User: The target is a bacterial CinA family protein.

Target sequence: MNDADTYVLAETVINSATDKGLTIATAESCTGGWIAKSLTDIPGSSSAFLGGIVAYHNDIKEKLLGVEAETLEVYGAVSSETALEMAKNCAQKFGVDIGVSVTGVAGPAGGSESKPVGLVYFGLSDRNGTRTSKHLFEGTCRESIRRQAVAVALDLINKAVISI

Starting minibinder: QKRSPEEARELLYKMLRVQYDIYKMTGDEDEIYTMVDSIKYLLKSYGPKDMIEFLAEQLPELKDFEVDEDDEESIEEFAKAAAEAFIKKMGQ

The predicted pose of the binder on its target:
């Protein structure tokens, strides 16, 4: 997965969302704004992409994305439960058709036995509800893990746009 | 903005290649359905006849595939066959 591949994903998302009059917002943790950057690389992206939040710390997940303190306490920041709330609340707060969230362990440090480096959870909220997925990306290279997560997130948005 | 037929074919091929790479990266068999949906969307958006002919030229498994361009179920079966053929080609 390289920059040209990410550009193709982002371009397809923006063009198809624009064609359908659909809007998108992002809630990013471990990707640090890279999903939003990829979308905004596309000329005319403001027709579909409204904005995003980089919620790198739990306090920001609570304050700006409305993630419940109990969710963070019980399940942690890297969990399907947190990803679900991030995506759902992102979509609601921005008033968009599609909200996407990403939270995970990009490494090279910070992993544990239960939440190893490369574990990333995704949330996707649209008119059909909110759903989550997870992947354990191979390797310990921080940039590679983040790049793979960006690609998966863009593909999730694309899938949602196509299905609507 | 409406793409030319050549630009639409190029977009389809690039998207399938990227989706194949995601499939390899994740091991997620559900990505095949994402590829199917992408093919169906682009066929509908840019005209099914030209895109079907293009895919049949690129993917030998499709040369004898019978398609009713006006039947959504026929289009879906073609898109499934095309995604599977593409995965086979890229796995060589």
């Amino acid at each position: 997965m390289n920059d040209a591949d990410t550009y193709v994903l982002a371009e397809t998302v923006i063009n198809s969302a624009t064609d359908k009059g659909l809007t998108i917002a992002t809630a990013e943790s471990c990707t640090g704004g890279w999903i939003a950057k990829s979308l905004t690389d596309i000329p005319g992206s403001s027709s579909a992409f409204l904005g995003g939040i980089v919620a790198y710390h739990n306090d920001i997940k609570e304050k700006l994305l409305g993630v419940e303190a109990e969710t963070l306490e019980v399940y942690g920041a890297v969990s399907s439960e947190t990803a679900l709330e991030m995506a759902k609340n992102c979509a609601q707060k921005f008033g968009v058709d599609i909200g996407v969230s990403v939270t995970g362990v990009a490494g090279p440090a910070g992993g544990s036995e239960s939440k190893p480096v490369g574990l990333v959870y995704f949330g996707l909220s649209d008119r059909n509800g909110t759903r989550t997925s997870k992947h354990l990306f191979e390797g310990t290279c921080r940039e590679s893990i983040r790049r793979q997560a960006v690609a998966v997130a863009l593909d999730l948005i694309n899938k949602a746009v196509i299905s609507i | 903005q409406k793409r030319s037929p050549e630009e639409a074919r190029e977009l389809l091929y690039k998207m399938l290649r990227v989706q194949y790479d995601i499939y390899k990266m994740t091991g997620d068999e559900d990505e095949i359905y994402t590829m199917v949906d992408s093919i169906k969307y682009l066929l509908k958006s840019y005209g099914p006849k030209d895109m079907i002919e293009f895919l049949a030229e690129q993917l030998p498994e499709l040369k004898d595939f019978e398609v009713d361009e006006d039947d959504e179920e026929s289009i879906e079966e073609f898109a499934k066959a095309a995604a599977e053929a593409f995965i086979k080609k890229m796995g060589q």

Expert: Every structure and binding verdict here comes from computation, not from experiment.

User: The first step is L11Q. Binder L11 only grazes target T12. Do the predictions say to avoid this swap?

Expert: No, it boosts predicted binding and becomes the baseline. Q11 hydrogen-bonds to target T12, although binder R3 loses its salt bridge to target E11. An amide probably suits the threonine hydroxyl better than leucine does.

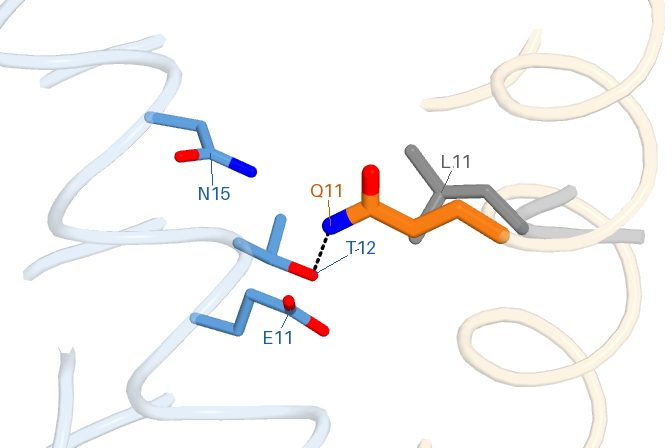
L11Q near target E11, T12 and N15, with the old side chain gray, the new one orange and target residues blue. In every panel, a dashed line is a polar contact in that particular model; the text counts only contacts that most of the models share.

User: Binder K14 rests on target V8, M15 on V8, L9, T12 and N158, and Y41 on S16 and K20 while hydrogen-bonding to D19. Which direction does predicted binding move with K14M/M15F/Y41R?

Expert: Sharply downward. M14 keeps target V8, but F15 loses L9 and N158, and R41 loses the D19 bond. Thinner contact on both binder helices may explain it, though no one swap can be blamed.

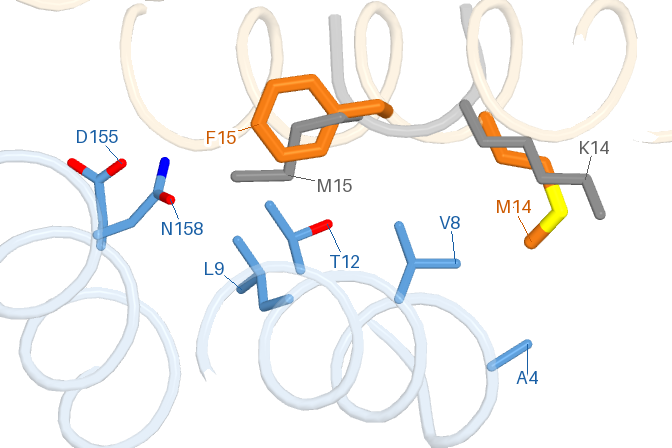
M15F and K14M beside target V8, L9, T12 and N158.

User: Binder S38 brushes target N158 and I162. True or false: S38N is predicted to bind less tightly than the baseline.

Expert: False; predicted binding is roughly equal, so the baseline stays. N38 hydrogen-bonds to target N158, apparently for little net gain.

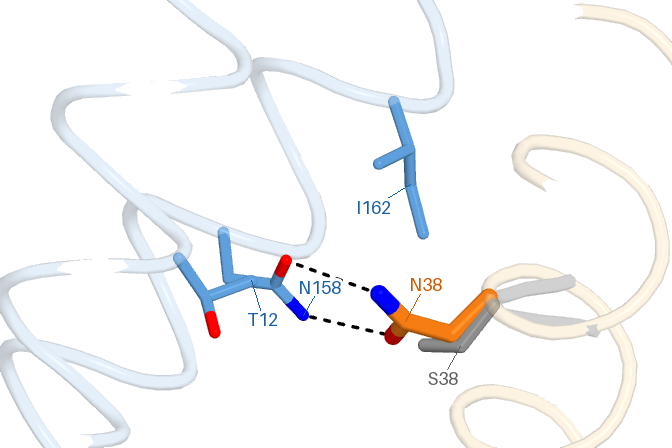
S38N with target T12, N158 and I162.

User: Binder Q19 skims target D155 and N158, I22 lies against M1, L9 and D155, and M25 against Q148. Should Q19K/I22M/M25R be avoided?

Expert: Yes, predicted binding drops steeply, and the binder has no reliable placement. Two added positive charges may disturb a partly nonpolar face, but there are no contacts to check that against.

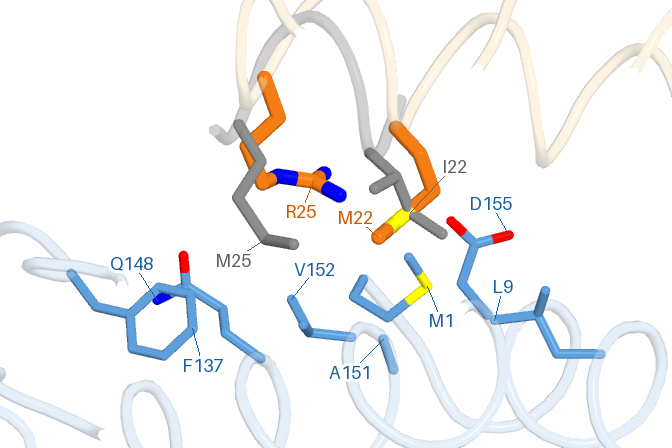
I22M and M25R among target M1, L9, F137, Q148 and D155.

User: Binder K14 leans on target V8. Where does K14V take predicted binding?

Expert: Far downward. V14 still touches target V8, but binder V18 loses V8 and I22 loses L9, despite new salt bridges elsewhere. A short, branched residue favors helices less and may shift how this one sits.

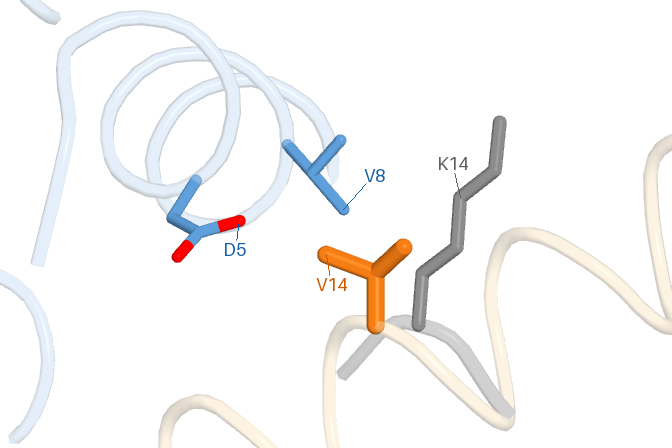
K14V next to target D5 and V8.

User: Next is R3Y/Q19H/I22M. Binder R3 touches target N15, Q19 grazes D155 and N158, and I22 meets M1, L9 and D155. True or false: modelled binding is weaker than the baseline's.

Expert: True, it is weaker. Y3 hydrogen-bonds to target N15, H19 remains marginal, and M22 trades L9 for A151 and V152. Binder M15 also leaves target L9, so poorer coverage of that leucine may be the cost.

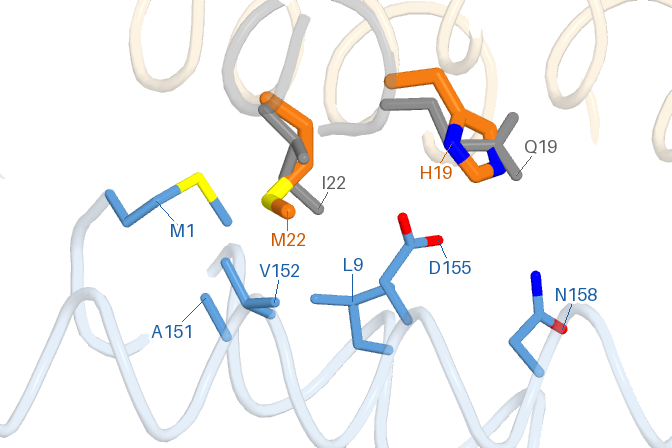
I22M and Q19H near target L9, A151, V152, D155 and N158.

User: Binder V18 sits against target D5, V8 and L9. Is V18M a swap to avoid?

Expert: On this baseline, yes: predicted binding falls heavily. No dependable bound arrangement emerges, so contacts cannot tell us why.

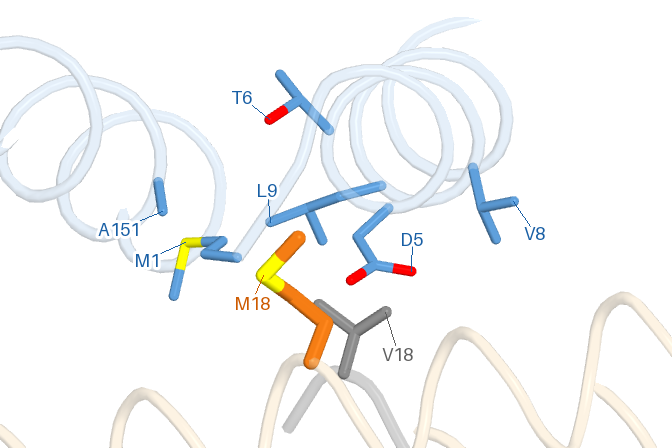
V18M among target M1, D5, V8 and L9.

User: Binder M15 covers target V8, L9, T12 and N158. Q19 skims D155 and N158, S38 skims N158 and I162, and S45 has no lasting partner. Which way does predicted binding go with M15L/Q19L/S38N/S45K?

Expert: Upward, and all four swaps enter the baseline. L15 contacts target V8 and T12, L19 stays marginal, N38 rests on I162, and K45 forms a salt bridge with D19. Binder R3 and D28 also pair with target E11 and K159. The added charge pairs plausibly help, but no swap can claim the gain alone.

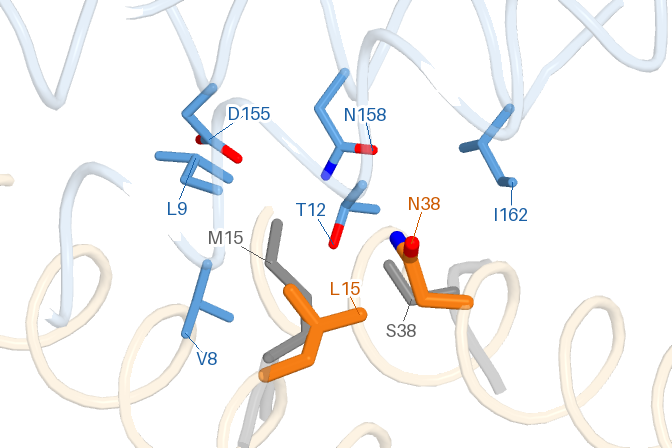
M15L and S38N with target V8, T12, N158 and I162.

User: Binder K14 touches target V8, V18 touches M1, D5, V8 and L9, and D37 touches I162. True or false: K14R/V18M/D37E is expected to bind less tightly than the baseline.

Expert: False; it is predicted to bind more tightly and becomes the baseline. R14 adds target A4 and a salt bridge to D5, which binder R17 also engages. M18 gives up V8 but reaches T6 and A151, while E37 stays on I162. Since V18M fares badly alone on the earlier baseline, methionine seems to need the right neighbors.

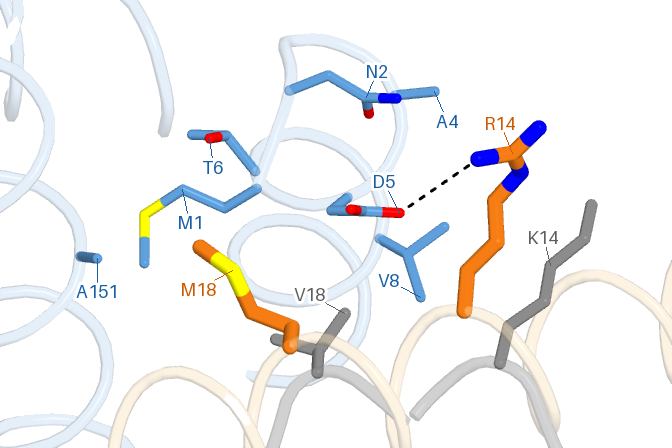
V18M and K14R beside target M1, A4, D5, T6, V8 and A151.

User: Binder I22 contacts target A151 and D155, E31 pairs with K159 but lies near D155, and E37 touches I162. Y41 lies over and hydrogen-bonds to target N15 and S16, and also bonds to D19. Should I22L/E31A/E37K/Y41Q be avoided?

Expert: Yes, predicted binding drops a long way. L22 adds target M1 and V152, and K37 keeps I162, but A31 loses contact and Q41 keeps only an S16 hydrogen bond. Losing the salt bridge and the tyrosine's network probably outweighs any relief from charge repulsion.

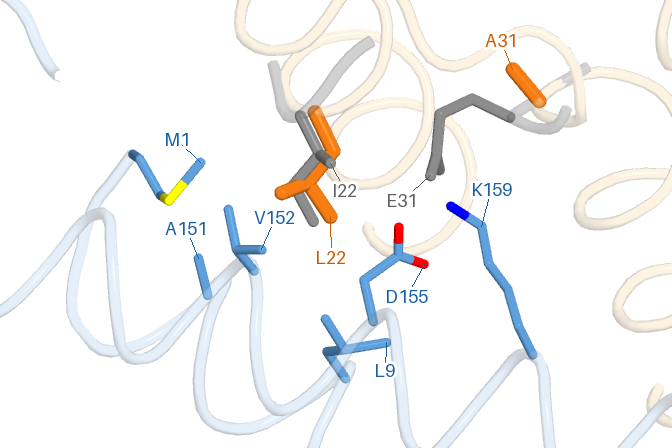
I22L and E31A near target A151, V152, D155 and K159.

User: Binder Q11 now rests on target V8. Which direction does predicted binding move with Q11L?

Expert: Nowhere; it stays about flat, and the baseline keeps Q11. L11 touches target V8 too, while binder R17 loses its bridge to D5. Glutamine's earlier bond to target T12 is already absent here, which may be why its advantage has faded.

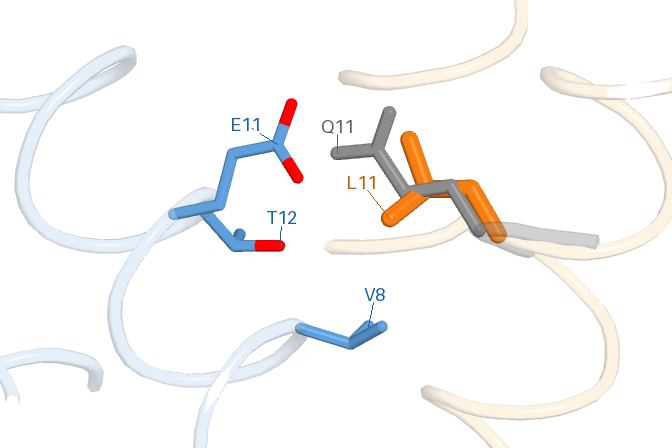
Q11L with target V8, E11 and T12.

User: Binder Y41 hydrogen-bonds to target D19 and the backbone of N15 and S16, lying against those two as well. True or false: Y41S loosens predicted binding.

Expert: True, it is predicted to bind less tightly. S41 holds no steady contact, and binder K45 slips off target N15. Serine is probably too short to replace either the ring's packing or its hydroxyl's reach.

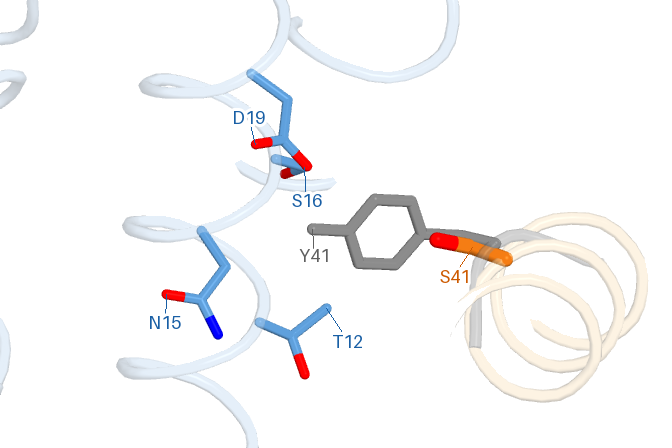
Y41S facing target N15, S16 and D19.

User: Binder T34 nestles against target K159 and I162. Do the predictions argue against T34L?

Expert: Yes, computed binding drops sharply. L34 adds target N158, but binder L15 loses T12 and Y41 loses its bond to the N15 backbone. The bulkier side chain may nudge both helices out of position.

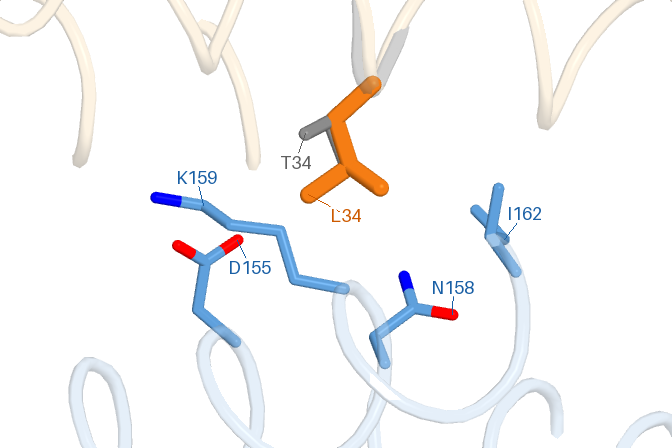
T34L beside target N158, K159 and I162.

User: Binder M18 contacts target M1, D5, T6, L9 and A151, and E31 pairs with K159. Y33 touches I162, and T34 touches K159 and I162. Where does M18H/E31I/Y33M/T34E send predicted binding?

Expert: Steeply downward. H18 loses target T6 and A151, I31 cannot form the salt bridge, and M33 loses contact. E34 hydrogen-bonds to target N158 but brings a negative charge close to D155. Lost packing and repulsion could both contribute.

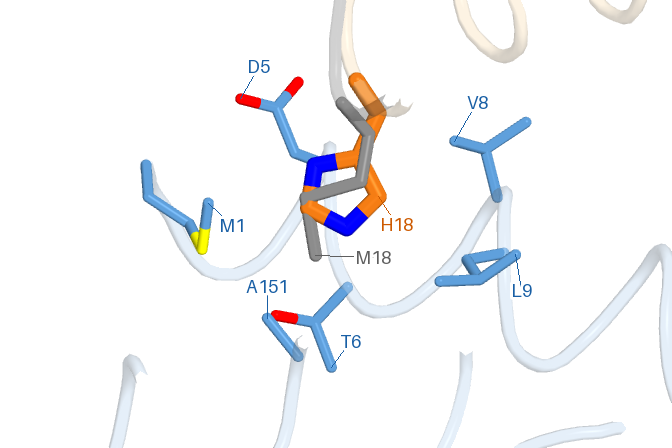
M18H among target M1, D5, T6, L9 and A151.

User: Binder R17 pairs with target D5, D21 hydrogen-bonds to the M1 backbone near D5, and I22 meets A151 and D155. True or false: R17D/D21V/I22F is predicted to bind less tightly than the baseline.

Expert: True, and by a wide margin. D17 loses contact, and V21 touches target M1 without the hydrogen bond. F22 spreads onto target M1, L9 and V152, while binder M18 loses T6 and A151. The ring may crowd the methionine, though the lost polar contacts could matter too.

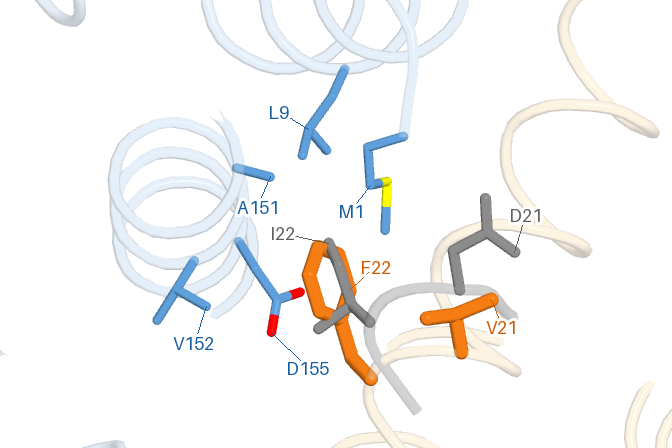
I22F and D21V near target M1, L9, A151, V152 and D155.

User: Which design comes out best overall?

Expert: The baseline carrying L11Q/K14R/M15L/V18M/Q19L/D37E/S38N/S45K. Its modelled interface is confident, and its predicted binding is far better than the starting design's.

Final sequence: QKRSPEEAREQLYRLLRMLYDIYKMTGDEDEIYTMVENIKYLLKKYGPKDMIEFLAEQLPELKDFEVDEDDEESIEEFAKAAAEAFIKKMGQ

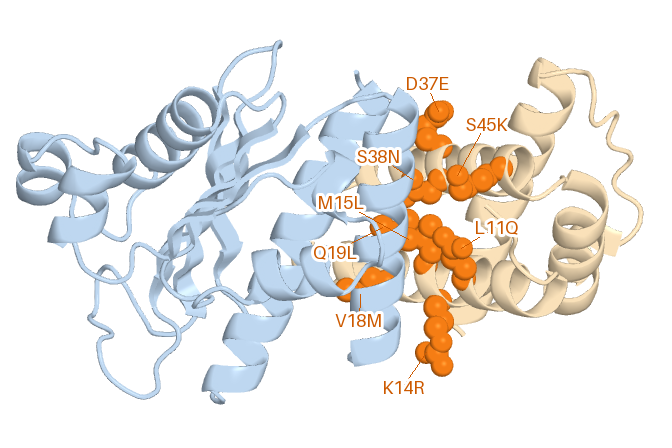
The whole final complex, with the target pale blue, the binder pale orange and side chains that differ from the start as orange spheres.

User: What does this target want from a binder?

Expert: The predictions favor aliphatic side chains along the binder's first helix: L15, M18 and I22 cover target V8, L9, T12 and A151, with M25 reaching F137. M18 succeeds only alongside other swaps, and every replacement of I22 comes in a losing combination.

Around that patch they favor long, complementary charges: binder R14 at target D5, K45 at D19, and D28 and E31 at K159. The second helix does best with compact T34 against target K159 and I162, and Y41 supplying a ring and hydroxyl at N15, S16 and D19. Positions 11 and 38 look more tolerant.

The clearest things to avoid, each tested singly, are valine at binder position 14, leucine at 34 and serine at 41. Extra contacts at one position are not enough, since several variants gain them while their neighbors lose hold and predicted binding falls.